# Designing a minibinder for the epsilon subunit of DNA polymerase III

The target is the epsilon subunit of DNA polymerase III.

Target sequence: MKEYVVVDLETTGLDPYKGCEIIEIGITEIKNEQIVKNYSRLIKPKGIISSFITELTHISNEMVENEEPLELVLPRFRKYIGDRTIIAHNAKFDLKFLNYYLRMLDLEPINNYICTVELLKKCKSYKGKNKKLETACAYYNIENINAHRADSDTLATAKLFLKIKDEY

Starting binder: MTLREALERLKERADREIAENPEEIDFDIFERLFDEARAEAEEAVRRNNPGLTPEERRRLIQEFEDHLFLVWRENYK

This is the structural model for those sequences.
């Protein structure tokens, strides 16, 4: 039985080592080549979300004001994933954030992953102009109505994975 | 050269490096390409604007970091 968890993070910047934080975690579960769960969770950061970040992510301080902080969410998330393989689009970005904060909480890192950008590099049939998620989705006719929200992006990434997983 | 001019030149360098490397850039490579630009921006702030408060310097460097985050999201995610 093949089980995967597609993940996507919204963050306040590029580098957790410079204080950037996770403000949304989205997931889509794949079980036996079927999408079986899709949801996301907003996370209350320690800092303030700037207007620049709100414009990029569509996540405001008011949206996260009453949400749980990462210290409560991440241990549950880590246990939830278990030993399943993580899928993400350009996965090293998401893994850098996840593993940084997992280490800060003395939790096991995530080492088993598939990057859909790397898969697209191996797809001889892919003729999109670049490998960003939006372009790949357009190429395969995958709709992503609420792009840049974590649950919509994990759903799109899951559909992309299912389209291309057997071509490499 | 002013601080803003230095930051704009670093942004242009970053954009040119991306254009000259049309292969799919993963996040590790993206970060490496701009680590030098960040170090240069921090040094330029220190050398060219010694009268700036720490808050003013931090804000200008943040403008550069925000630009890089926008570039990442628009081009690679």
């Amino acid at each position: 039985m093949k089980e995967y968890v597609v993940v996507d993070l919204e963050t306040t910047g590029l580098d957790p080592y410079k204080g950037c934080e996770i403000i949304e975690i989205g997931i889509t579960e794949i079980k036996n080549e079927q999408i079986v769960k899709n949801y996301s969770r907003l996370i209350k950061p320690k800092g303030i979300i700037s207007s620049f970040i709100t414009e990029l992510t569509h996540i405001s301080n008011e949206m996260v004001e009453n949400e749980e902080p990462l210290e409560l969410v991440l241990p549950r998330f880590r246990k939830y994933i278990g030993d399943r393989t993580i899928i993400a689009h350009n996965a090293k970005f998401d893994l850098k954030f996840l593993n940084y904060y997992l280490r800060m909480l003395d939790l096991e890192p995530i080492n088993n992953y598939i990057c859909t950008v790397e898969l697209l590099k191996k797809c001889k049939s892919y003729k999109g102009k670049n490998k960003k998620l939006e372009t790949a989705c357009a190429y395969y006719n995958i709709e992503n109505i609420n792009a840049h929200r974590a649950d919509s992006d994990t759903l799109a990434t899951a559909k992309l994975f299912l389209k291309i997983k057997d071509e490499y | 050269m002013t601080l803003r001019e230095a930051l704009e030149r670093l942004k242009e360098r970053a954009d040119r490096e991306i254009a000259e490397n049309p292969e799919e850039i993963d996040f590790d490579i993206f970060e490496r390409l701009f680590d030098e630009a960040r170090a240069e921006a921090e040094e330029a702030v220190r050398r060219n604007n010694p009268g700036l408060t720490p808050e003013e310097r931090r804000r200008l460097i943040q403008e550069f970091e925000d630009h890089l985050f926008l570039v990442w999201r628009e081009n690679y995610k």

All structures and binding effects here are computed by a model, and none has been measured.

## Helix 2 and the C-terminal stretch

What does D28E do to the binder's second helix, where D28 lies against the target's K92 and forms a salt bridge with it? Predicted affinity rises, and this candidate becomes the parent, the design that later mutations build on.

The glutamate itself only grazes K92, so the gain probably comes from shifts around it. The binder's I25 now meets K92, D26 pairs with the target's K121, and F34 replaces F27 and F30 against the target's L14. The binder's E31 also stops crowding the target's like-charged D15.

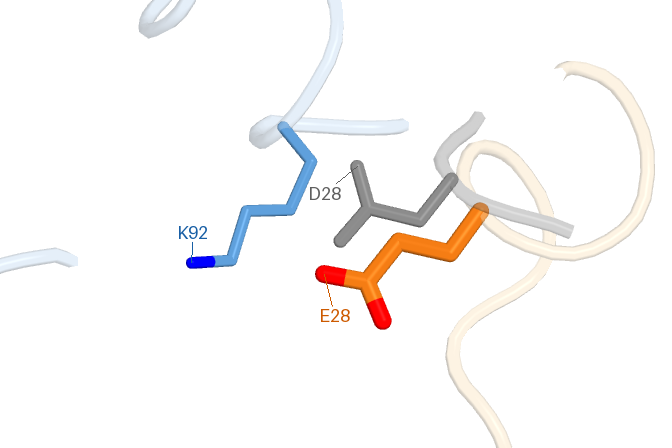
D28E beside the target's K92, with the old side chain in gray, the new one in orange and target residues in blue. These views use one predicted model apiece and draw its polar contacts as dashes; the text counts only contacts that most of the models share.

How about K77R at the binder's C-terminus? The lysine pairs with the target's D94, rests on F93 and hydrogen-bonds to the backbone of H89 and L133. Predicted binding is essentially unchanged, so the parent stays. Arginine keeps these contacts and adds a salt bridge to D8 and a hydrogen bond to the L9 backbone. Either positive side chain seems to satisfy this acidic pocket.

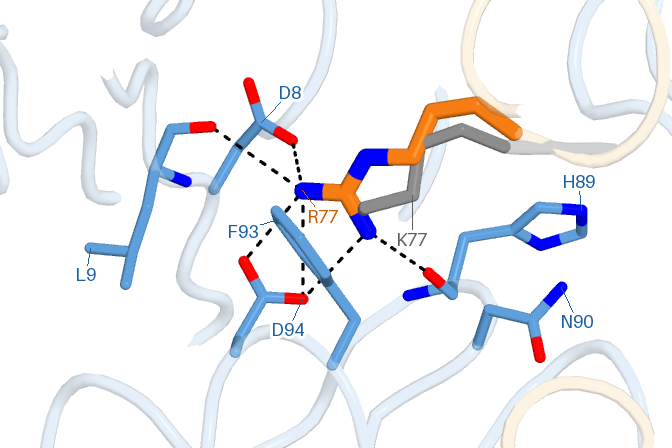
K77R among the target's D8, L9, H89, F93 and D94.

Can H67Y offer anything in helix 3, where the binder's histidine leans on the target's F52? The mutation is expected to hurt and is dropped. Tyrosine finds no lasting contact, and the binder's L70 loses F52 too. The larger ring may fit poorly here and loosen its neighbor's packing.

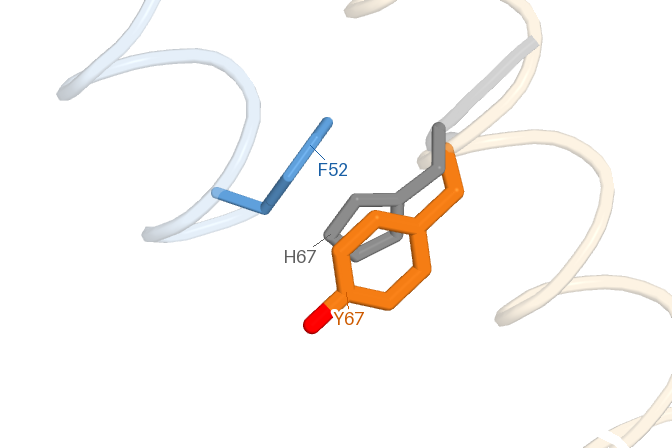
H67Y near the target's F52.

What follows from Y76N, given that the binder's Y76 reaches the target through a backbone hydrogen bond to N90? The modelled interaction gets weaker, and tyrosine stays. Asparagine touches and hydrogen-bonds to N90, but the binder's L70 comes off the target's F52 and L56, and I25 comes off K92. A local polar contact apparently cannot make up for packing lost elsewhere.

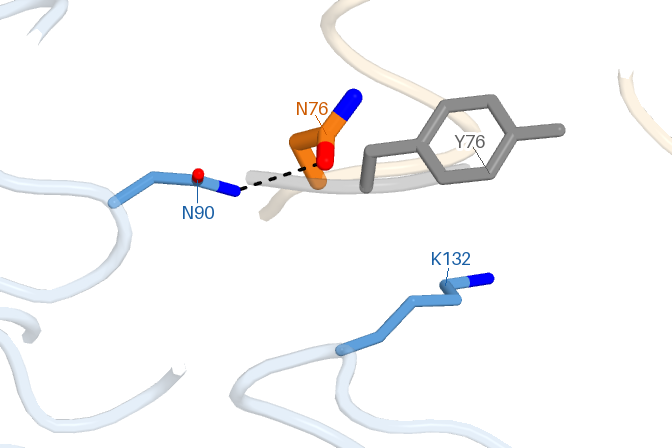
Y76N with the target's N90 and K132.

## The loop before helix 2 and the charged contacts

Does I25P suit the binder loop leading into helix 2, where isoleucine sits against the target's K92? Predicted binding is stronger, making this the new parent. Proline keeps the contact, and the binder's E28 now settles against K92 as well. Because proline restricts the backbone, it may hold the start of the helix in a useful position.

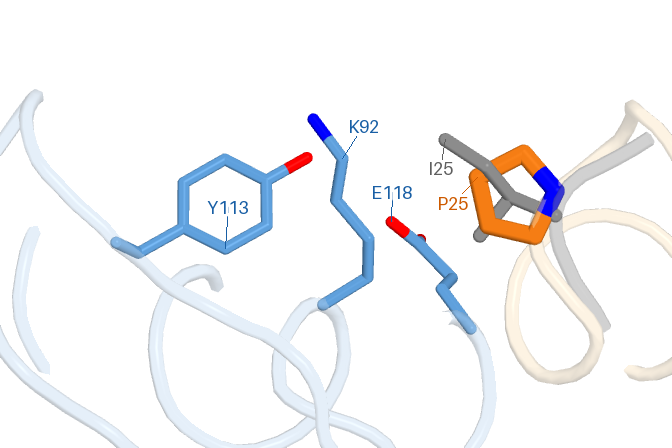
I25P with the target's K92, Y113 and E118.

What happens when E31D, D35Q, T53S and K77R arrive together? In helix 2, the binder's E31 pairs with the target's K96 but again lies close to D15. D35 and the loop residue T53 have no stable contact, while K77 bridges to the target's D8 and D94. Predicted affinity rises, and all four mutations pass into the parent.

The shorter D31 keeps the K96 salt bridge without crowding D15, and the neutral Q35 hydrogen-bonds to D15. R77 adds its bond to the L9 backbone, while S53 stays off the target. Less repulsion near D15 is a plausible explanation, especially as K77R alone changed little earlier, but no single mutation can be credited.

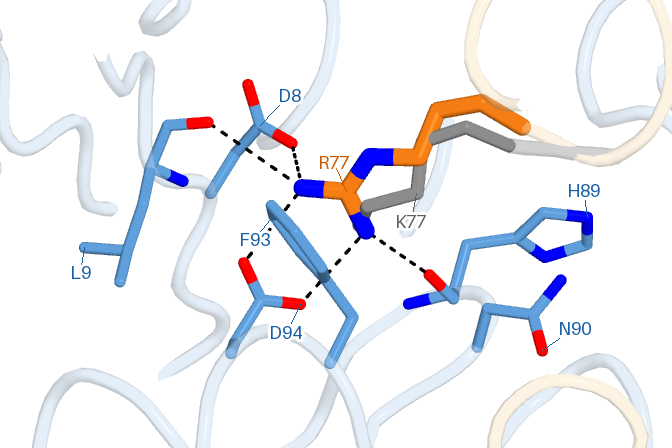
K77R in this combination, with the target's D8, L9, H89, F93 and D94.

## The hydrophobic face around the target's L14 and F52

How does the binder respond to E24K, R38W, F69L and W72Y? E24 bonds through its backbone to the target's K121, and R38 pairs with D15 while lying against the like-charged K18. In helix 3, F69 covers the target's T11 through L14, I53 and L56, and W72 touches L14, N90 and F93. Predicted affinity holds about level, and the parent is retained.

K24 and Y72 preserve the old contacts. W38 gives up both the salt bridge and the repulsion, and L69 reaches only G13, L14 and L56. The binder's D26 picks up the target's V117, E118 and K131, so gains and losses may cancel.

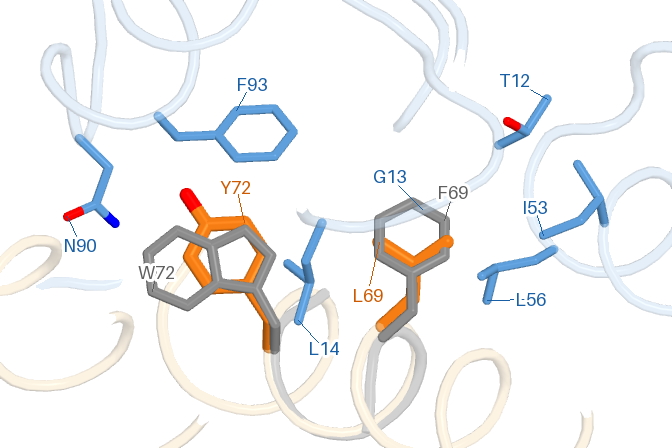
F69L and W72Y against the target's T12, G13, L14, I53, L56, N90 and F93.

What about F30D, which changes a helix 2 ring that now rests on the target's L14? Predicted binding is far weaker, so phenylalanine stays. Aspartate makes no lasting contact, and the binder's F27 loses its hold on the target's N90 and K96. A small, charged side chain is a poor partner for leucine, and removing the ring probably unsettles the surrounding packing.

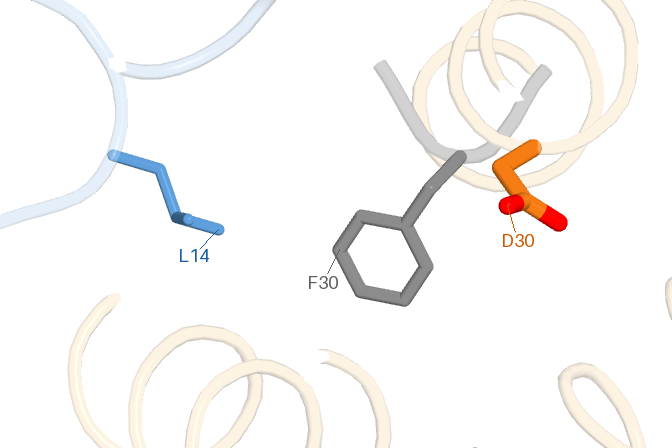
F30D beside the target's L14.

Does charge matter in D66N, at a helix 3 position that touches the target's F52? The modelled interaction hardly changes, and the mutation is not kept. Asparagine meets F52 as aspartate did, which suggests that this contact depends on shape more than charge.

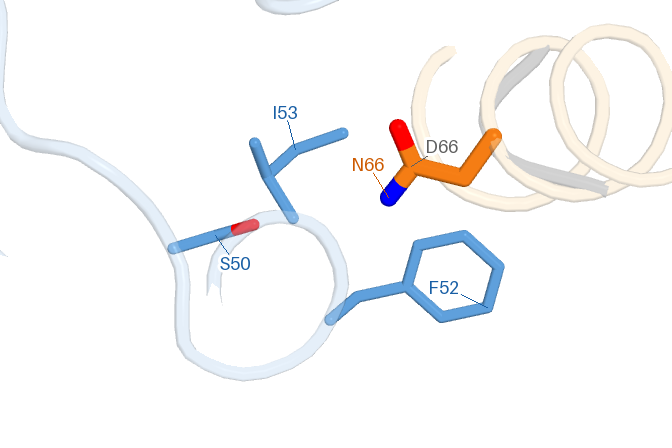
D66N with the target's S50, F52 and I53.

## The binder's loops and helical contacts

What do P22V, E24S, N75L and R77Y do as a group? The binder's P22 and E24 both bond through their backbones to the target's K121, N75 brushes K132, and R77 pairs with D8 and D94. Predicted affinity falls sharply, and the candidate is set aside.

V22 loses contact, S24 keeps its bond and also touches the target's K131, and L75 still only brushes K132. Y77 hydrogen-bonds to D8 and the H89 backbone but cannot form salt bridges. Losing the positive charge in that pocket is a likely cost, though the loop mutations may contribute.

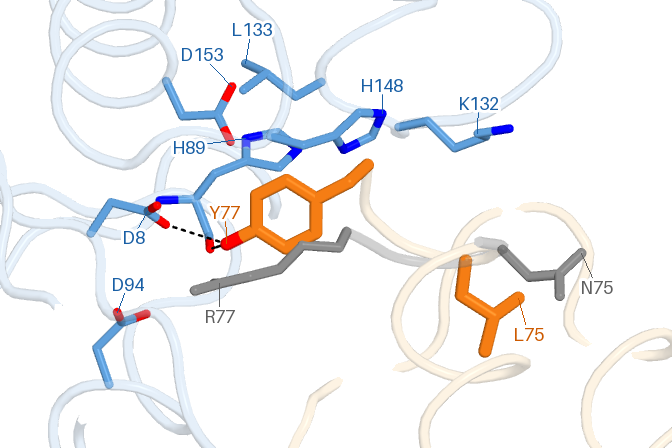
R77Y and N75L with the target's D8, H89, D94, K132 and L133.

Where does L70F lead, given that the binder's leucine sits against the target's F52 and L56? Predicted binding stays about the same, and the parent keeps leucine. The ring touches the same residues, so this spot appears to accept either hydrophobic side chain without rewarding extra bulk.

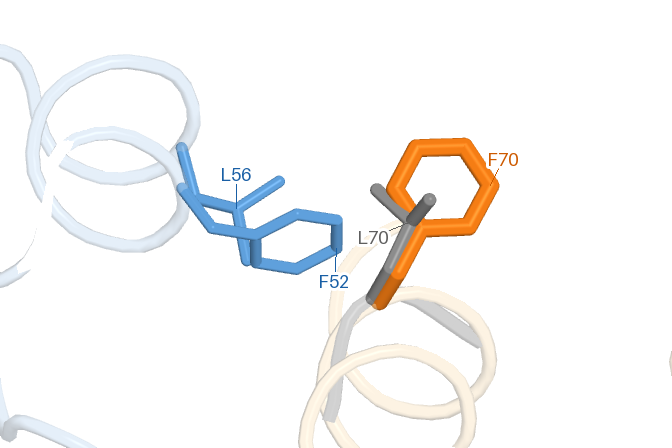
L70F against the target's F52 and L56.

How do P22A, E24D, E28M and F34L fare? Besides the backbone bonds from P22 and E24 to the target's K121, this set involves E28, which now forms a salt bridge with K92, and F34, which lies on L14. The modelled interaction gets much weaker, and none is carried forward.

D24 gains a salt bridge to K121, but A22 loses its bond and M28 touches K92 with no charge to pair. L34 still reaches L14. The binder's P25, H67 and L70 also shed contacts, so the cost seems spread across the interface and cannot be pinned on one mutation.

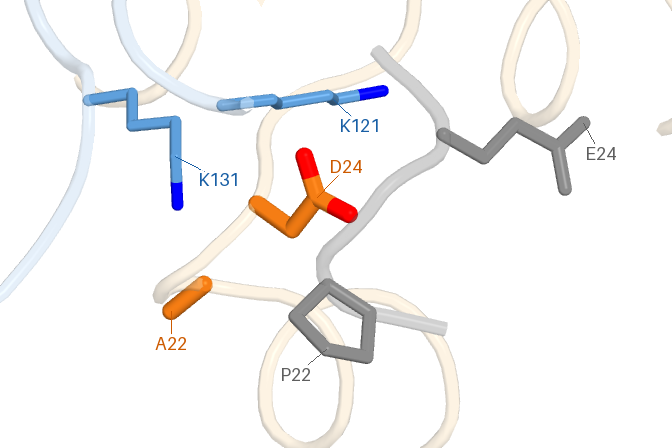
E24D and P22A near the target's K121 and K131, with the old binder laid onto the new pose.

What is the effect of F27I? At the start of helix 2, the binder's F27 nestles against the target's K92, F93 and K96 and makes a backbone hydrogen bond to N90. This mutation is expected to hurt a great deal, so it is dropped. Isoleucine retains only K92, and the binder's F30 slips off L14. Being hydrophobic is apparently not enough: the site seems to need the reach and flat face of the ring.

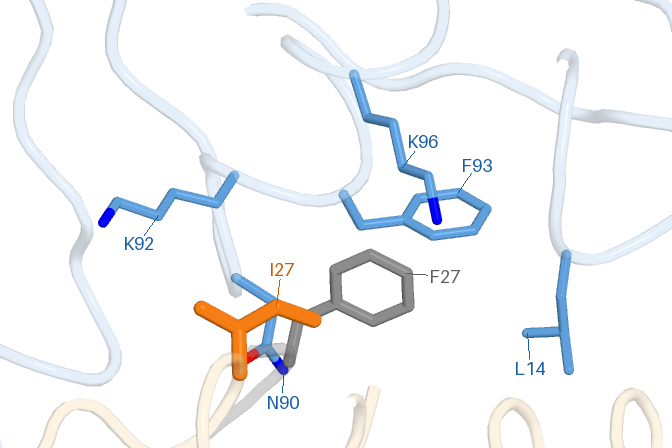
F27I with the target's L14, N90, K92, F93 and K96.

## Polar side chains across the three helices

What comes of P25K, D26N, R38K and R73I? The binder's P25 touches the target's K92, while D26 and R38 form salt bridges with K121 and D15. R73 pairs with E10, lies against L56 and bonds to its backbone. Predicted affinity falls, leaving the parent in place.

K25 touches K92 and E118, and N26 keeps a hydrogen bond to K121. K38 loses D15 yet remains near the like-charged K18, and I73 keeps only the L56 packing. The binder's R77 picks up E10 and D153, but that seemingly does not repay the lost charge pairs.

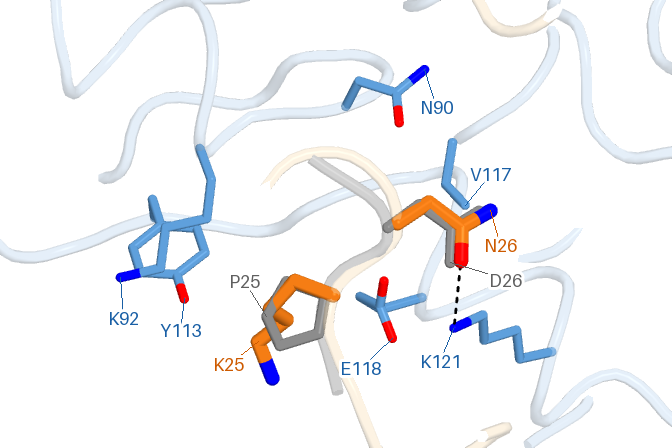
P25K and D26N with the target's K92, V117, E118 and K121.

Does E12R register, at a position in the binder's first helix with no stable target contact? Predicted binding barely moves, and the parent stands. Arginine also stays clear of the target, which probably explains why reversing the charge matters so little.

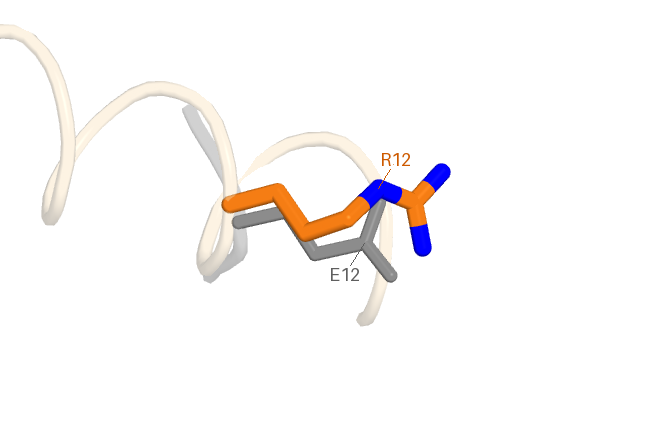
E12R, with no target residue close enough to be drawn.

What about Q35I, R73E, E74Y and R77Y? The binder's Q35 hydrogen-bonds to the target's D15, E74 bonds through its backbone to K132, and R73 and R77 pair with E10, D8 and D94. Predicted binding is much weaker, and the candidate is discarded.

I35 loses contact, while Y74 keeps the backbone bond. E73 still touches L56 but no longer pairs with E10, and Y77 offers D8 and D94 only hydrogen bonds. Removing both positive charges and adding a negative one beside an acidic patch is the likeliest cause, though these mutations are not tested separately.

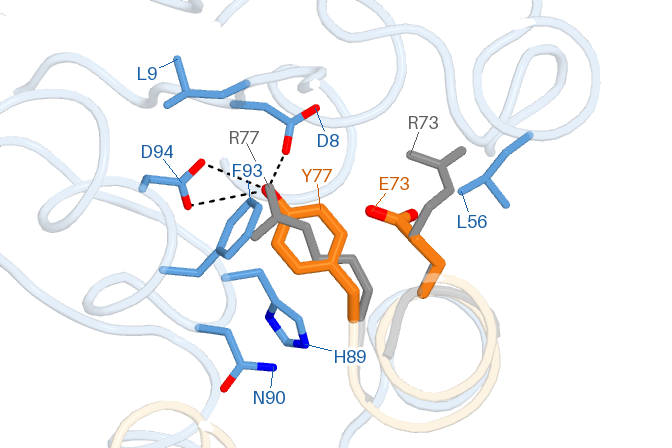
R77Y and R73E with the target's D8, L9, L56, H89, F93 and D94.

## What this target wants from a binder

The best design carries I25P, D28E, E31D, D35Q, T53S and K77R. Its predicted binding is far stronger than that of the starting binder, and the model is confident in its interface.

Final binder: MTLREALERLKERADREIAENPEEPDFEIFDRLFQEARAEAEEAVRRNNPGLSPEERRRLIQEFEDHLFLVWRENYR

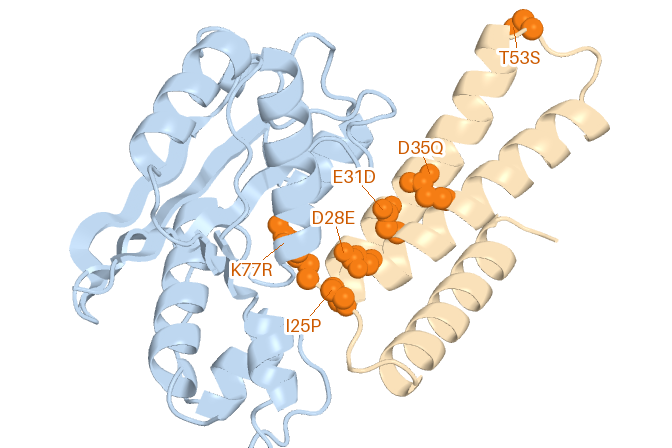
The final complex, with the target in pale blue, the binder in pale orange and the side chains that differ from the start as orange spheres.

The predictions most clearly favor aromatic rings at binder positions 27 and 30, with F27 against the target's K92, F93 and K96, and F30 on L14. Helix 3 extends the hydrophobic face through F69, L70 and W72. It seems more forgiving, taking phenylalanine at 70 and, within a larger set of mutations, leucine at 69 and tyrosine at 72. Histidine at 67 and tyrosine at 76 are preferred to the replacements tried.

Around this face, the predictions favor matched charges. Arginine at binder position 73 and arginine or lysine at 77 meet the target's E10, D8 and D94, although the evidence against removing those charges comes from combined mutations. The binder's acidic D26, E28 and D31 meet the target's K121, K92 and K96, while Q35 and R38 serve D15. Proline is favored at 25, just before helix 2.

The changes to avoid, by these predictions, are replacing the rings at 27 and 30 with smaller side chains, stripping positive charge from the binder's C-terminal stretch and, more tentatively, crowding the target's D15 with acids.